Target, a kinesin light chain sequence from leotiomyceta fungi: METRKKKLGVDHPDTLLSMNNLACTWEEQGKVAEALCLQTECVRRCQHVFKPDHPHFRTILATLEKWEAEHPDVNIALRLENVSLKPGGV

Starting binder, a nanobody: QVQLQESGGGLVQAGGSLRLSCAASGSSGEIIGMGWYRQAPGKQREFVAISVFELTAYAGSVKGRFTISRDNAKNTVYLQMNSLEPEDTAVYYCNVKDESSEYWGQGTQVTVSA

Co-folded model of the target and the binder:
Amino acid sequence: METRKKKLGVDHPDTLLSMNNLACTWEEQGKVAEALCLQTECVRRCQHVFKPDHPHFRTILATLEKWEAEHPDVNIALRLENVSLKPGGV
Amino acid sequence: QVQLQESGGGLVQAGGSLRLSCAASGSSGEIIGMGWYRQAPGKQREFVAISVFELTAYAGSVKGRFTISRDNAKNTVYLQMNSLEPEDTAVYYCNVKDESSEYWGQGTQVTVSA
């Protein structure tokens, strides 16, 4: 995945779509913790790329919220602590 | 082809601590996730902790006792295991994911005696 490899560290719509697709693939494979982490990072980056009401952002966020509700036993945190995933901050 | 080298396992008394290490080499792409699973005798392999970019996730049974950390310059992941209990006895496997593949270490035995 040459294009995805070169863009995974960049806040760009194509990168965000690739991250969402990979997270969905991991979730389908039963890699729940990994999918949750990747989707959480995807949402975090969406805040810098899309307006809050953008359909793609809302869909990506809704997917994360669904997975969080389905898997309450997985505990996700930022390594640098206290960054909120909600629009507008902590 | 990614190669994984795990270390840090062993025998420890309940309440003790161990630190696991796993160094990844040979990656041709960006390593996206690094983490740990474990398998106790007679049980299925279970998730312990993972680091993906700036995020970490823990199984509920280890949260507050285990801490995952990562040195991206060395492609190395660590698991600090504190307040160990006999129920933590298992083979611990390093798990590494890049954009296309998943890699597993050979496993390191952790045994916690009462």

The site combines a helical face of the target, including Trp26, Glu34, Cys37, Leu38 and Glu41, with a strand and its flanking loops from Asp73 to Arg79. The nanobody's CDR2 lies against the helical face and pairs its backbone with the strand, while CDR3 reaches target Lys31 and Glu34. Below, target residues are labelled as such and all others are the binder's, numbered sequentially rather than by an antibody scheme. All structures and binding outcomes here are computed estimates, and none has been measured.

The first candidate carries F53S and Y58S in CDR2, and predicted binding improves greatly. Phe53 rested against target Met19, Leu38 and Glu41, whereas Ser53 hydrogen bonds to target Glu41 and Arg45. Ser58 keeps the backbone pairing with target Asn75. A small hydroxyl plausibly suits the charged patch better than a ring, though the two mutations share the credit. This becomes the best design so far, and the next candidates are built on it.

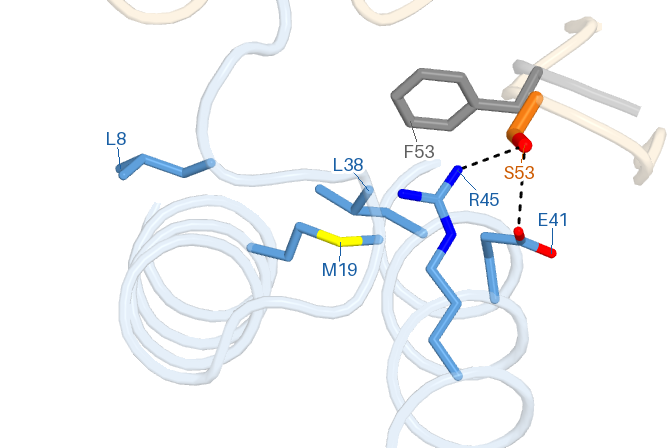
F53S near target Leu38, Glu41 and Arg45, with the old side chain gray, the new one orange and target residues blue. These views use one predicted model apiece and draw its polar contacts as dashes; only those that persist from model to model count as bonds in the text.

Under S51R and L55G, predicted affinity goes down sharply. Arg51 loses the serine's hydrogen bond to target Arg79, and Gly55 gives up the leucine's contacts with target Thr40, Glu41 and Arg44. The binder repositions, and its backbone bonds from residues 53 and 54 to target Arg79 break. Charge repulsion and a looser backbone could both contribute.

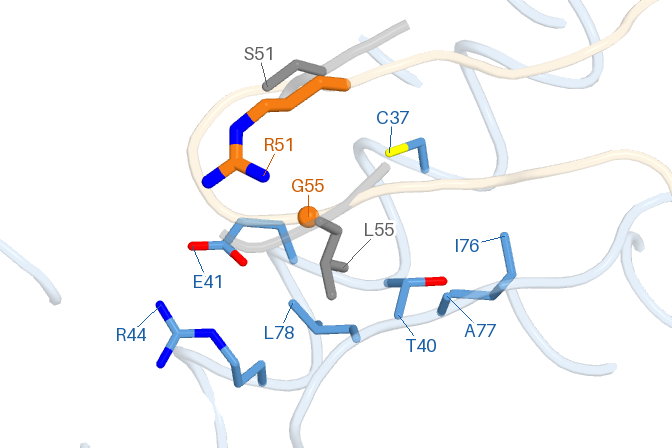
L55G and S51R, with target Cys37, Thr40, Glu41, Arg44 and Leu78.

The thing to know about G29S, S53F and S58Y is that together they greatly weaken the modelled interaction. Residue 29, in CDR1, has no lasting target contact either way. The other two mutations restore the starting aromatics, and Phe53 exchanges the hydrogen bonds to target Glu41 and Arg45 for packing against target Leu38 and Glu41.

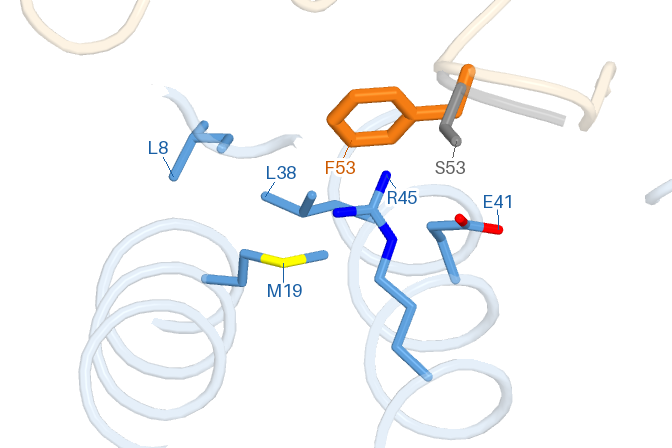
S53F beside target Leu38, Glu41 and Arg45.

Predicted binding after S53F and L55E deteriorates. The hydrogen bonds of Ser53 disappear again, and Glu55 puts a carboxylate next to target Glu41, where leucine was uncharged. Either could account for the loss.

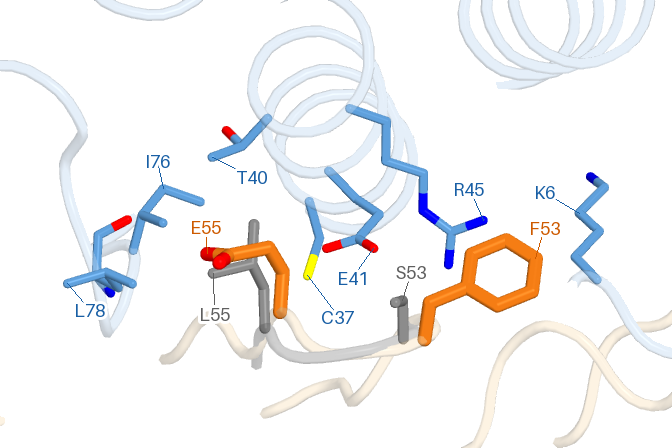
L55E and S53F, with target Thr40, Glu41, Arg45 and Leu78.

Under T56D, computed affinity goes down. Asp56 keeps the backbone pairing with target Ala77 and gains a salt bridge to target Arg79, but loses the threonine's side-chain hydrogen bond to the former and its packing against the latter. An exposed ion pair competes with water, so it need not repay what it replaces.

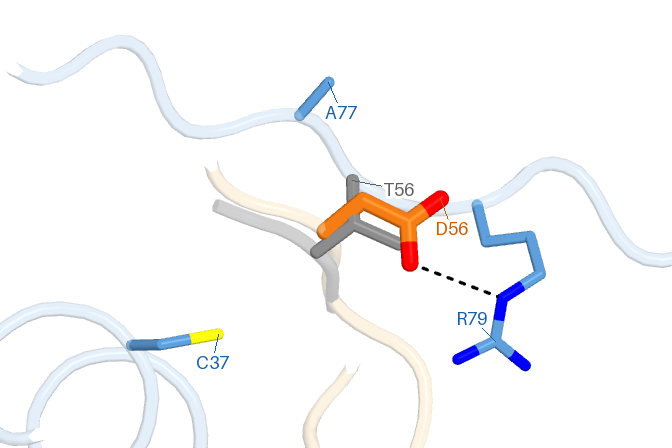
T56D near target Ala77 and Arg79.

On its own, S58R is predicted to weaken the interaction considerably. Backbone pairing with target Asn75 survives, and the arginine adds no contact. Elsewhere, Phe47 parts from target Glu34 and Arg70 from target Arg79. A long, charged side chain may disturb how the binder sits, though the local contacts do not show why.

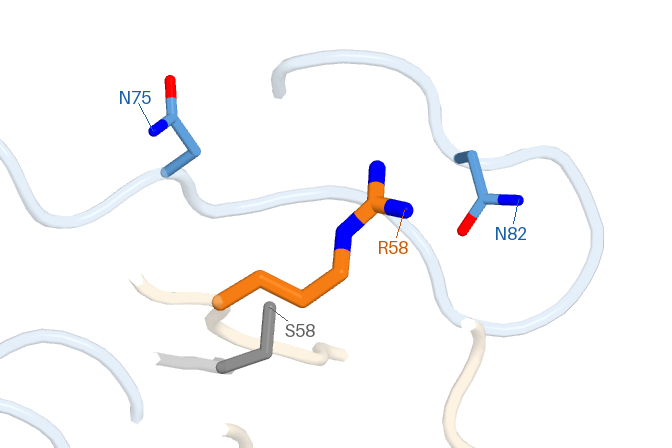
S58R with target Asn75 and Asn82.

Modelled binding deteriorates after E30D, S53Q and T56D. Residue 30 only grazes the target in either form. Gln53 still hydrogen bonds to target Arg45 but no longer to target Glu41, and Asp56 again forms its salt bridge with target Arg79. T56D was already unfavorable alone, so the glutamine's effect is uncertain.

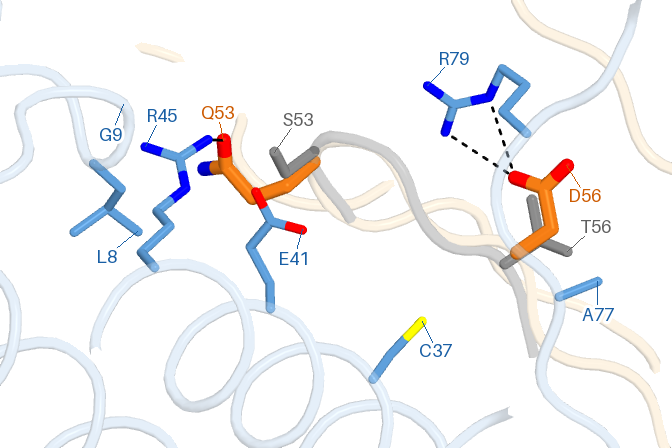
S53Q and T56D, with target Glu41, Arg45, Ala77 and Arg79.

Under S53R, E54W and E102H, expected affinity falls steeply, and no reliable bound arrangement emerges. The mutations remove the Ser53 hydroxyl, add bulk where residue 54 pairs with target Arg79, and take away the charge that Glu102 uses to bind target Lys31. Without a trustworthy structure, the cause stays open.

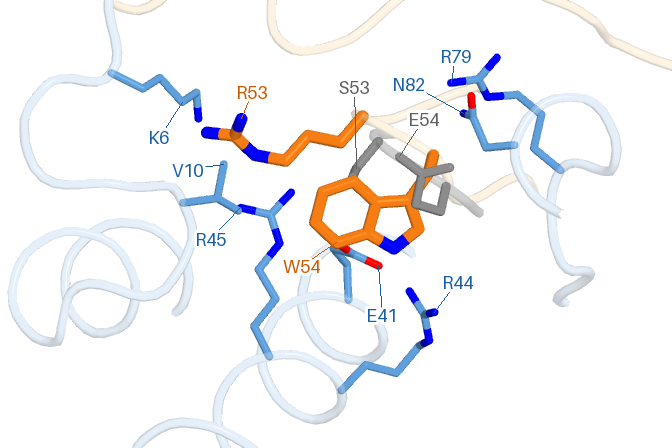
E54W and S53R laid onto the earlier design's pose, near target Glu41, Arg44, Arg45 and Arg79.

The main point about E102F is that it greatly weakens the predicted interaction. In CDR3, Glu102 formed a salt bridge with target Lys31, and phenylalanine can only lean against that lysine. Some more distant contacts also go, but this single mutation suggests that the charge pair matters.

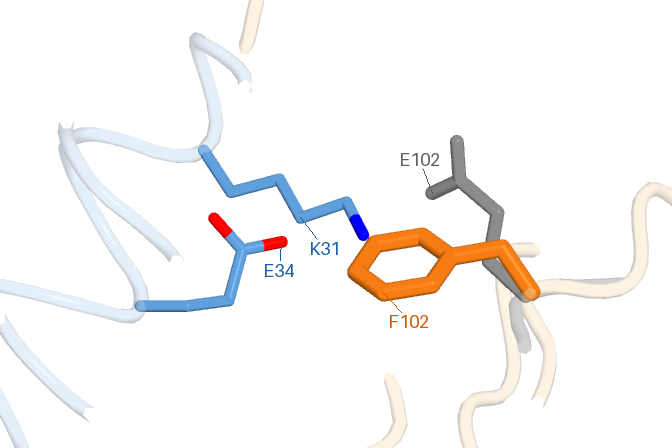
E102F near target Lys31 and Glu34, with the old binder laid onto the new pose.

Predicted binding deteriorates severely after I50K, S51W and A57I, and the complex cannot be modelled with confidence. Ile50 sat against target Glu34 and Cys37, Ala57 against target Ala33 and Cys37, and Ser51 bonded to target Arg79. Extra bulk and charge may crowd this close-fitting surface, but no one mutation can be blamed.

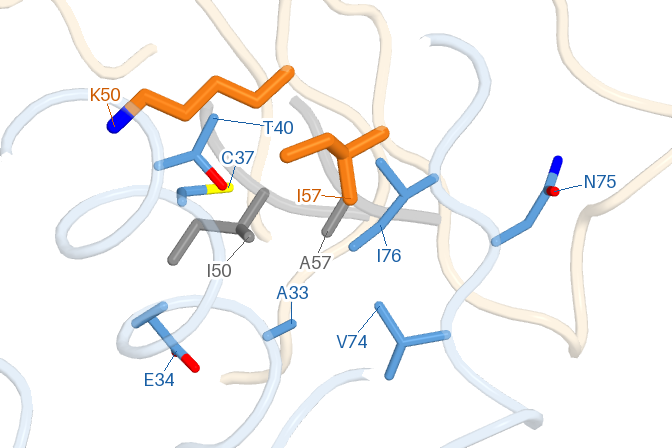
A57I and I50K, with target Ala33, Glu34, Cys37 and Ile76.

Under G29S alone, computed affinity holds steady. Neither glycine nor serine engages the target, and the mutation is not carried forward. It helps interpret the third candidate, whose loss probably came from the restored aromatics.

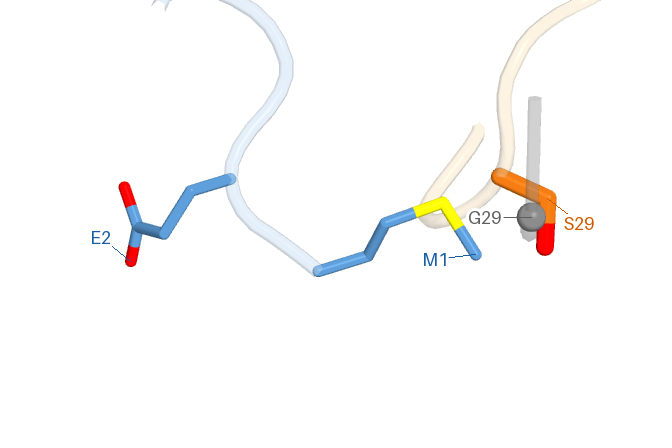
G29S with target Met1 and Glu2.

Pairing G29S with V52A greatly weakens the modelled interaction. Val52 nestled against target Cys37 and Leu38, while alanine only brushes the cysteine. Since G29S is neutral alone, the likely cause is the loss of valine's hydrophobic contact with the helix.

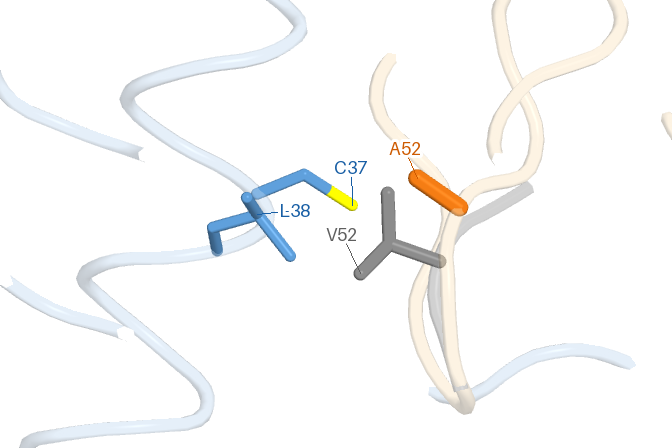
V52A beside target Cys37 and Leu38.

Predicted binding after S28E, L55Y and K97M deteriorates. Glu28 just reaches target Lys7, and Tyr55 keeps the leucine's contacts while adding target Ile76. Met97 stays on target Trp26 but swaps target Lys31 and Glu34 for target Leu22 and Leu38. The binder settles differently, and Ile32 leaves target Trp26, so the new hydrophobic contacts come at a price.

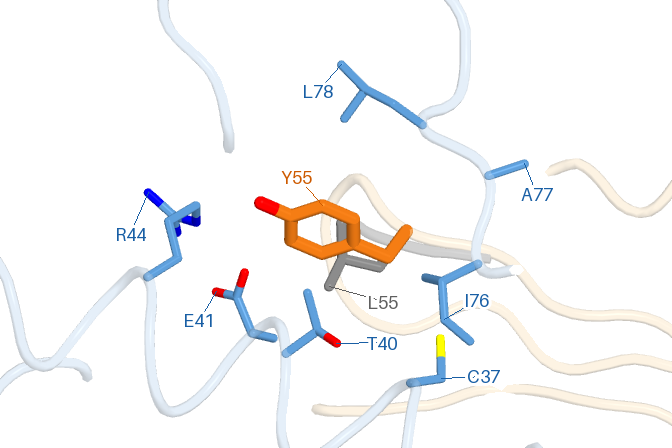
L55Y among target Thr40, Glu41, Arg44, Ile76 and Leu78.

Under G29V, S53K and L55R, expected affinity goes down. Val29 stays clear of the target, and Lys53 lacks the serine's hydrogen bonds to target Glu41 and Arg45. Arg55 forms a salt bridge with target Glu41 but also approaches target Arg44. With both signs of charge on this patch, attracting one may mean repelling the other.

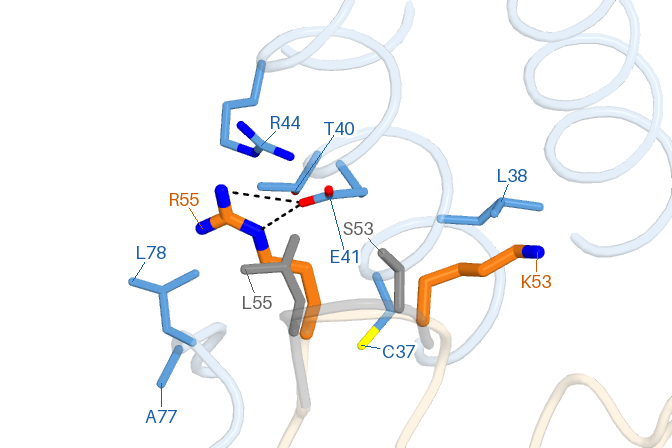
L55R and S53K, with target Leu38, Thr40, Glu41 and Arg44.

The thing to know about S51I is that it strengthens the predicted interaction. Isoleucine replaces the serine's hydrogen bond to target Arg79 with packing against that residue, and Val52 gains contact with target Glu41. Arginine has a hydrocarbon stem, which plausibly suits a compact nonpolar partner. The gain comes even though Ser53 loses its bonds to target Arg45 and Arg79, and Ser58 its pairing with target Asn75. This is now the best design so far and the basis for what follows.

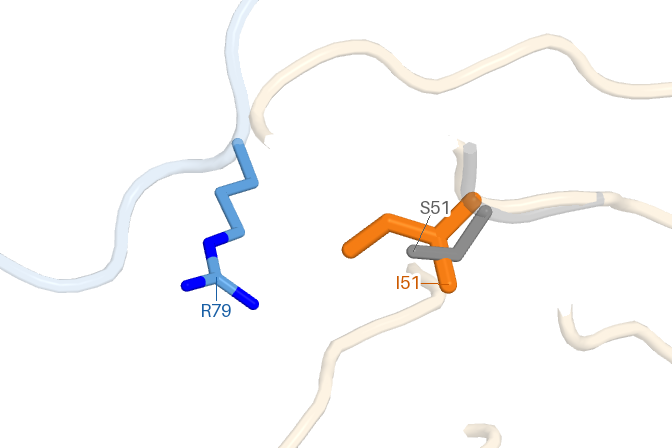
S51I beside target Arg79.

Modelled binding deteriorates sharply after E30G and S53F. Gly30 drops the glutamate's contact with target Lys7, and Phe53 cannot supply the hydrogen bond to target Glu41. The binder shifts, pulling Ile32 away from target Leu22 and Leu38. The pattern again points to phenylalanine at 53, though it never appears as the sole mutation.

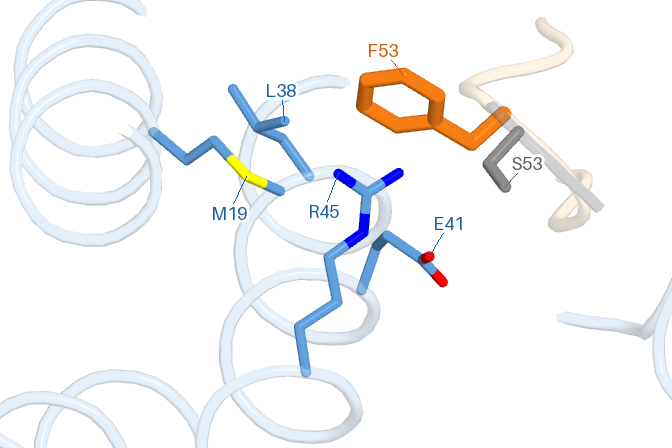
S53F with target Met19, Leu38, Glu41 and Arg45.

Under E54R, K97P and E99Q, predicted affinity drops steeply. In this design Glu54 has a salt bridge with target Arg79. Arg54 keeps the backbone pairing, but loses the bridge and brings positive charge near target Arg44. Pro97 still meets target Trp26, and Gln99 firms up a faint contact with target Leu22. The charge reversal is a plausible cause, as is proline's constraint on CDR3.

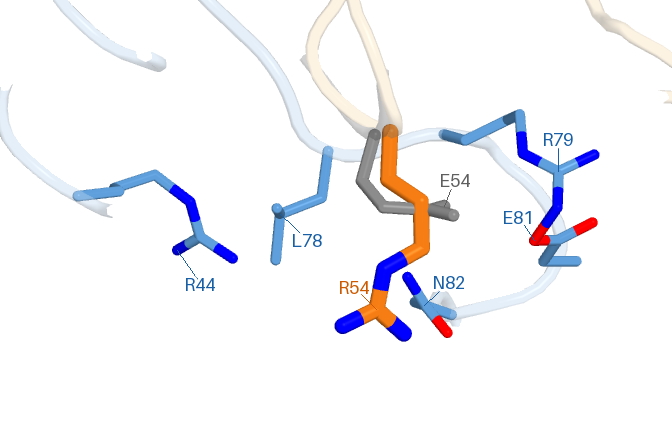
E54R near target Arg44 and Arg79.

Together, M34L, L55A and T56I strengthen the computed interaction. Residue 34 makes no lasting target contact before or after. Ala55 gives up target Arg44, Ile76 and Leu78 but fits against target Cys37, Thr40 and Glu41, while Glu54 gains a backbone hydrogen bond to target Glu41 and contact with target Arg44. The Ser58 pairing with target Asn75 returns. Ile56 keeps its backbone bond to target Ala77 and lies against target Arg79. Like aspartate, it lacks threonine's side-chain hydrogen bond, which suggests that this bond is dispensable. The three mutations cannot be credited separately, and all are kept.

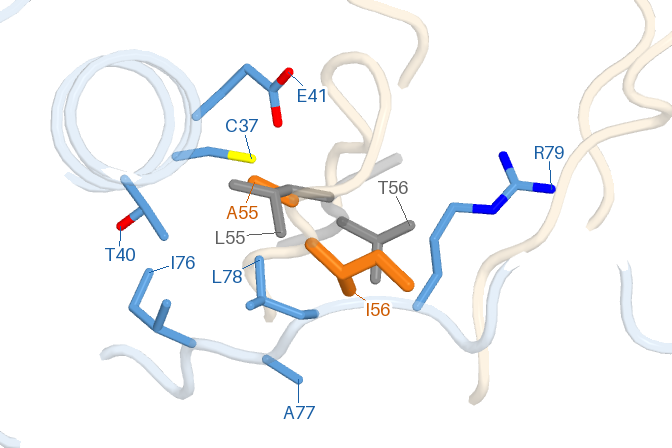
L55A and T56I, with target Cys37, Thr40, Glu41, Ala77 and Arg79.

This last candidate is the best overall, combining M34L, S51I, F53S, L55A, T56I and Y58S. It has a confidently modelled interface and is predicted to bind far better than the starting nanobody.

Final design: QVQLQESGGGLVQAGGSLRLSCAASGSSGEIIGLGWYRQAPGKQREFVAIIVSEAIASAGSVKGRFTISRDNAKNTVYLQMNSLEPEDTAVYYCNVKDESSEYWGQGTQVTVSA

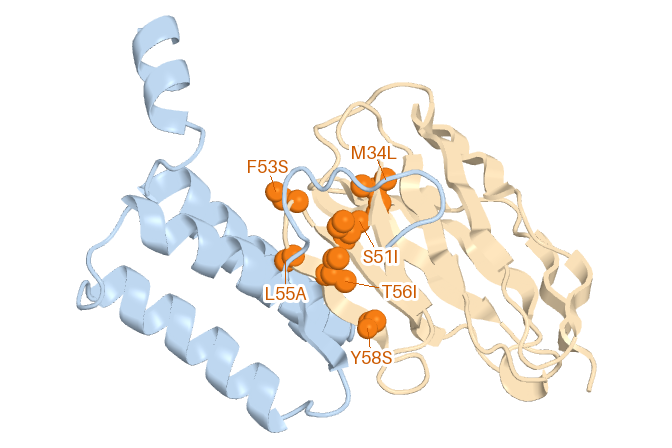
The whole final complex, with the target pale blue, the binder pale orange and the side chains that differ from the start as orange spheres.

For this target, the predictions favor a CDR2 that pairs its backbone with the target strand through residues 54, 56 and 58 and presents compact side chains. Ile50, Val52, Ala55 and Ala57 cover target Cys37 and its neighbors, and Ile51 and Ile56 give target Arg79 nonpolar partners. Serine is favored at 53, where it hydrogen bonds to target Glu41, and at 58, beside target Asn75. Outside CDR2, the predictions support an acidic residue at 102 for target Lys31, and the best design retains Ile32 and Lys97 on target Trp26 and Tyr37 bonded to target Glu34.

The predictions argue against shrinking Val52, placing aspartate at 56 or arginine at 58, and removing the charge at 102. More tentatively, since the evidence comes from combined mutations, they disfavor large side chains at 53, positive charge at 50, 51 or 54, and charge of either sign at 55.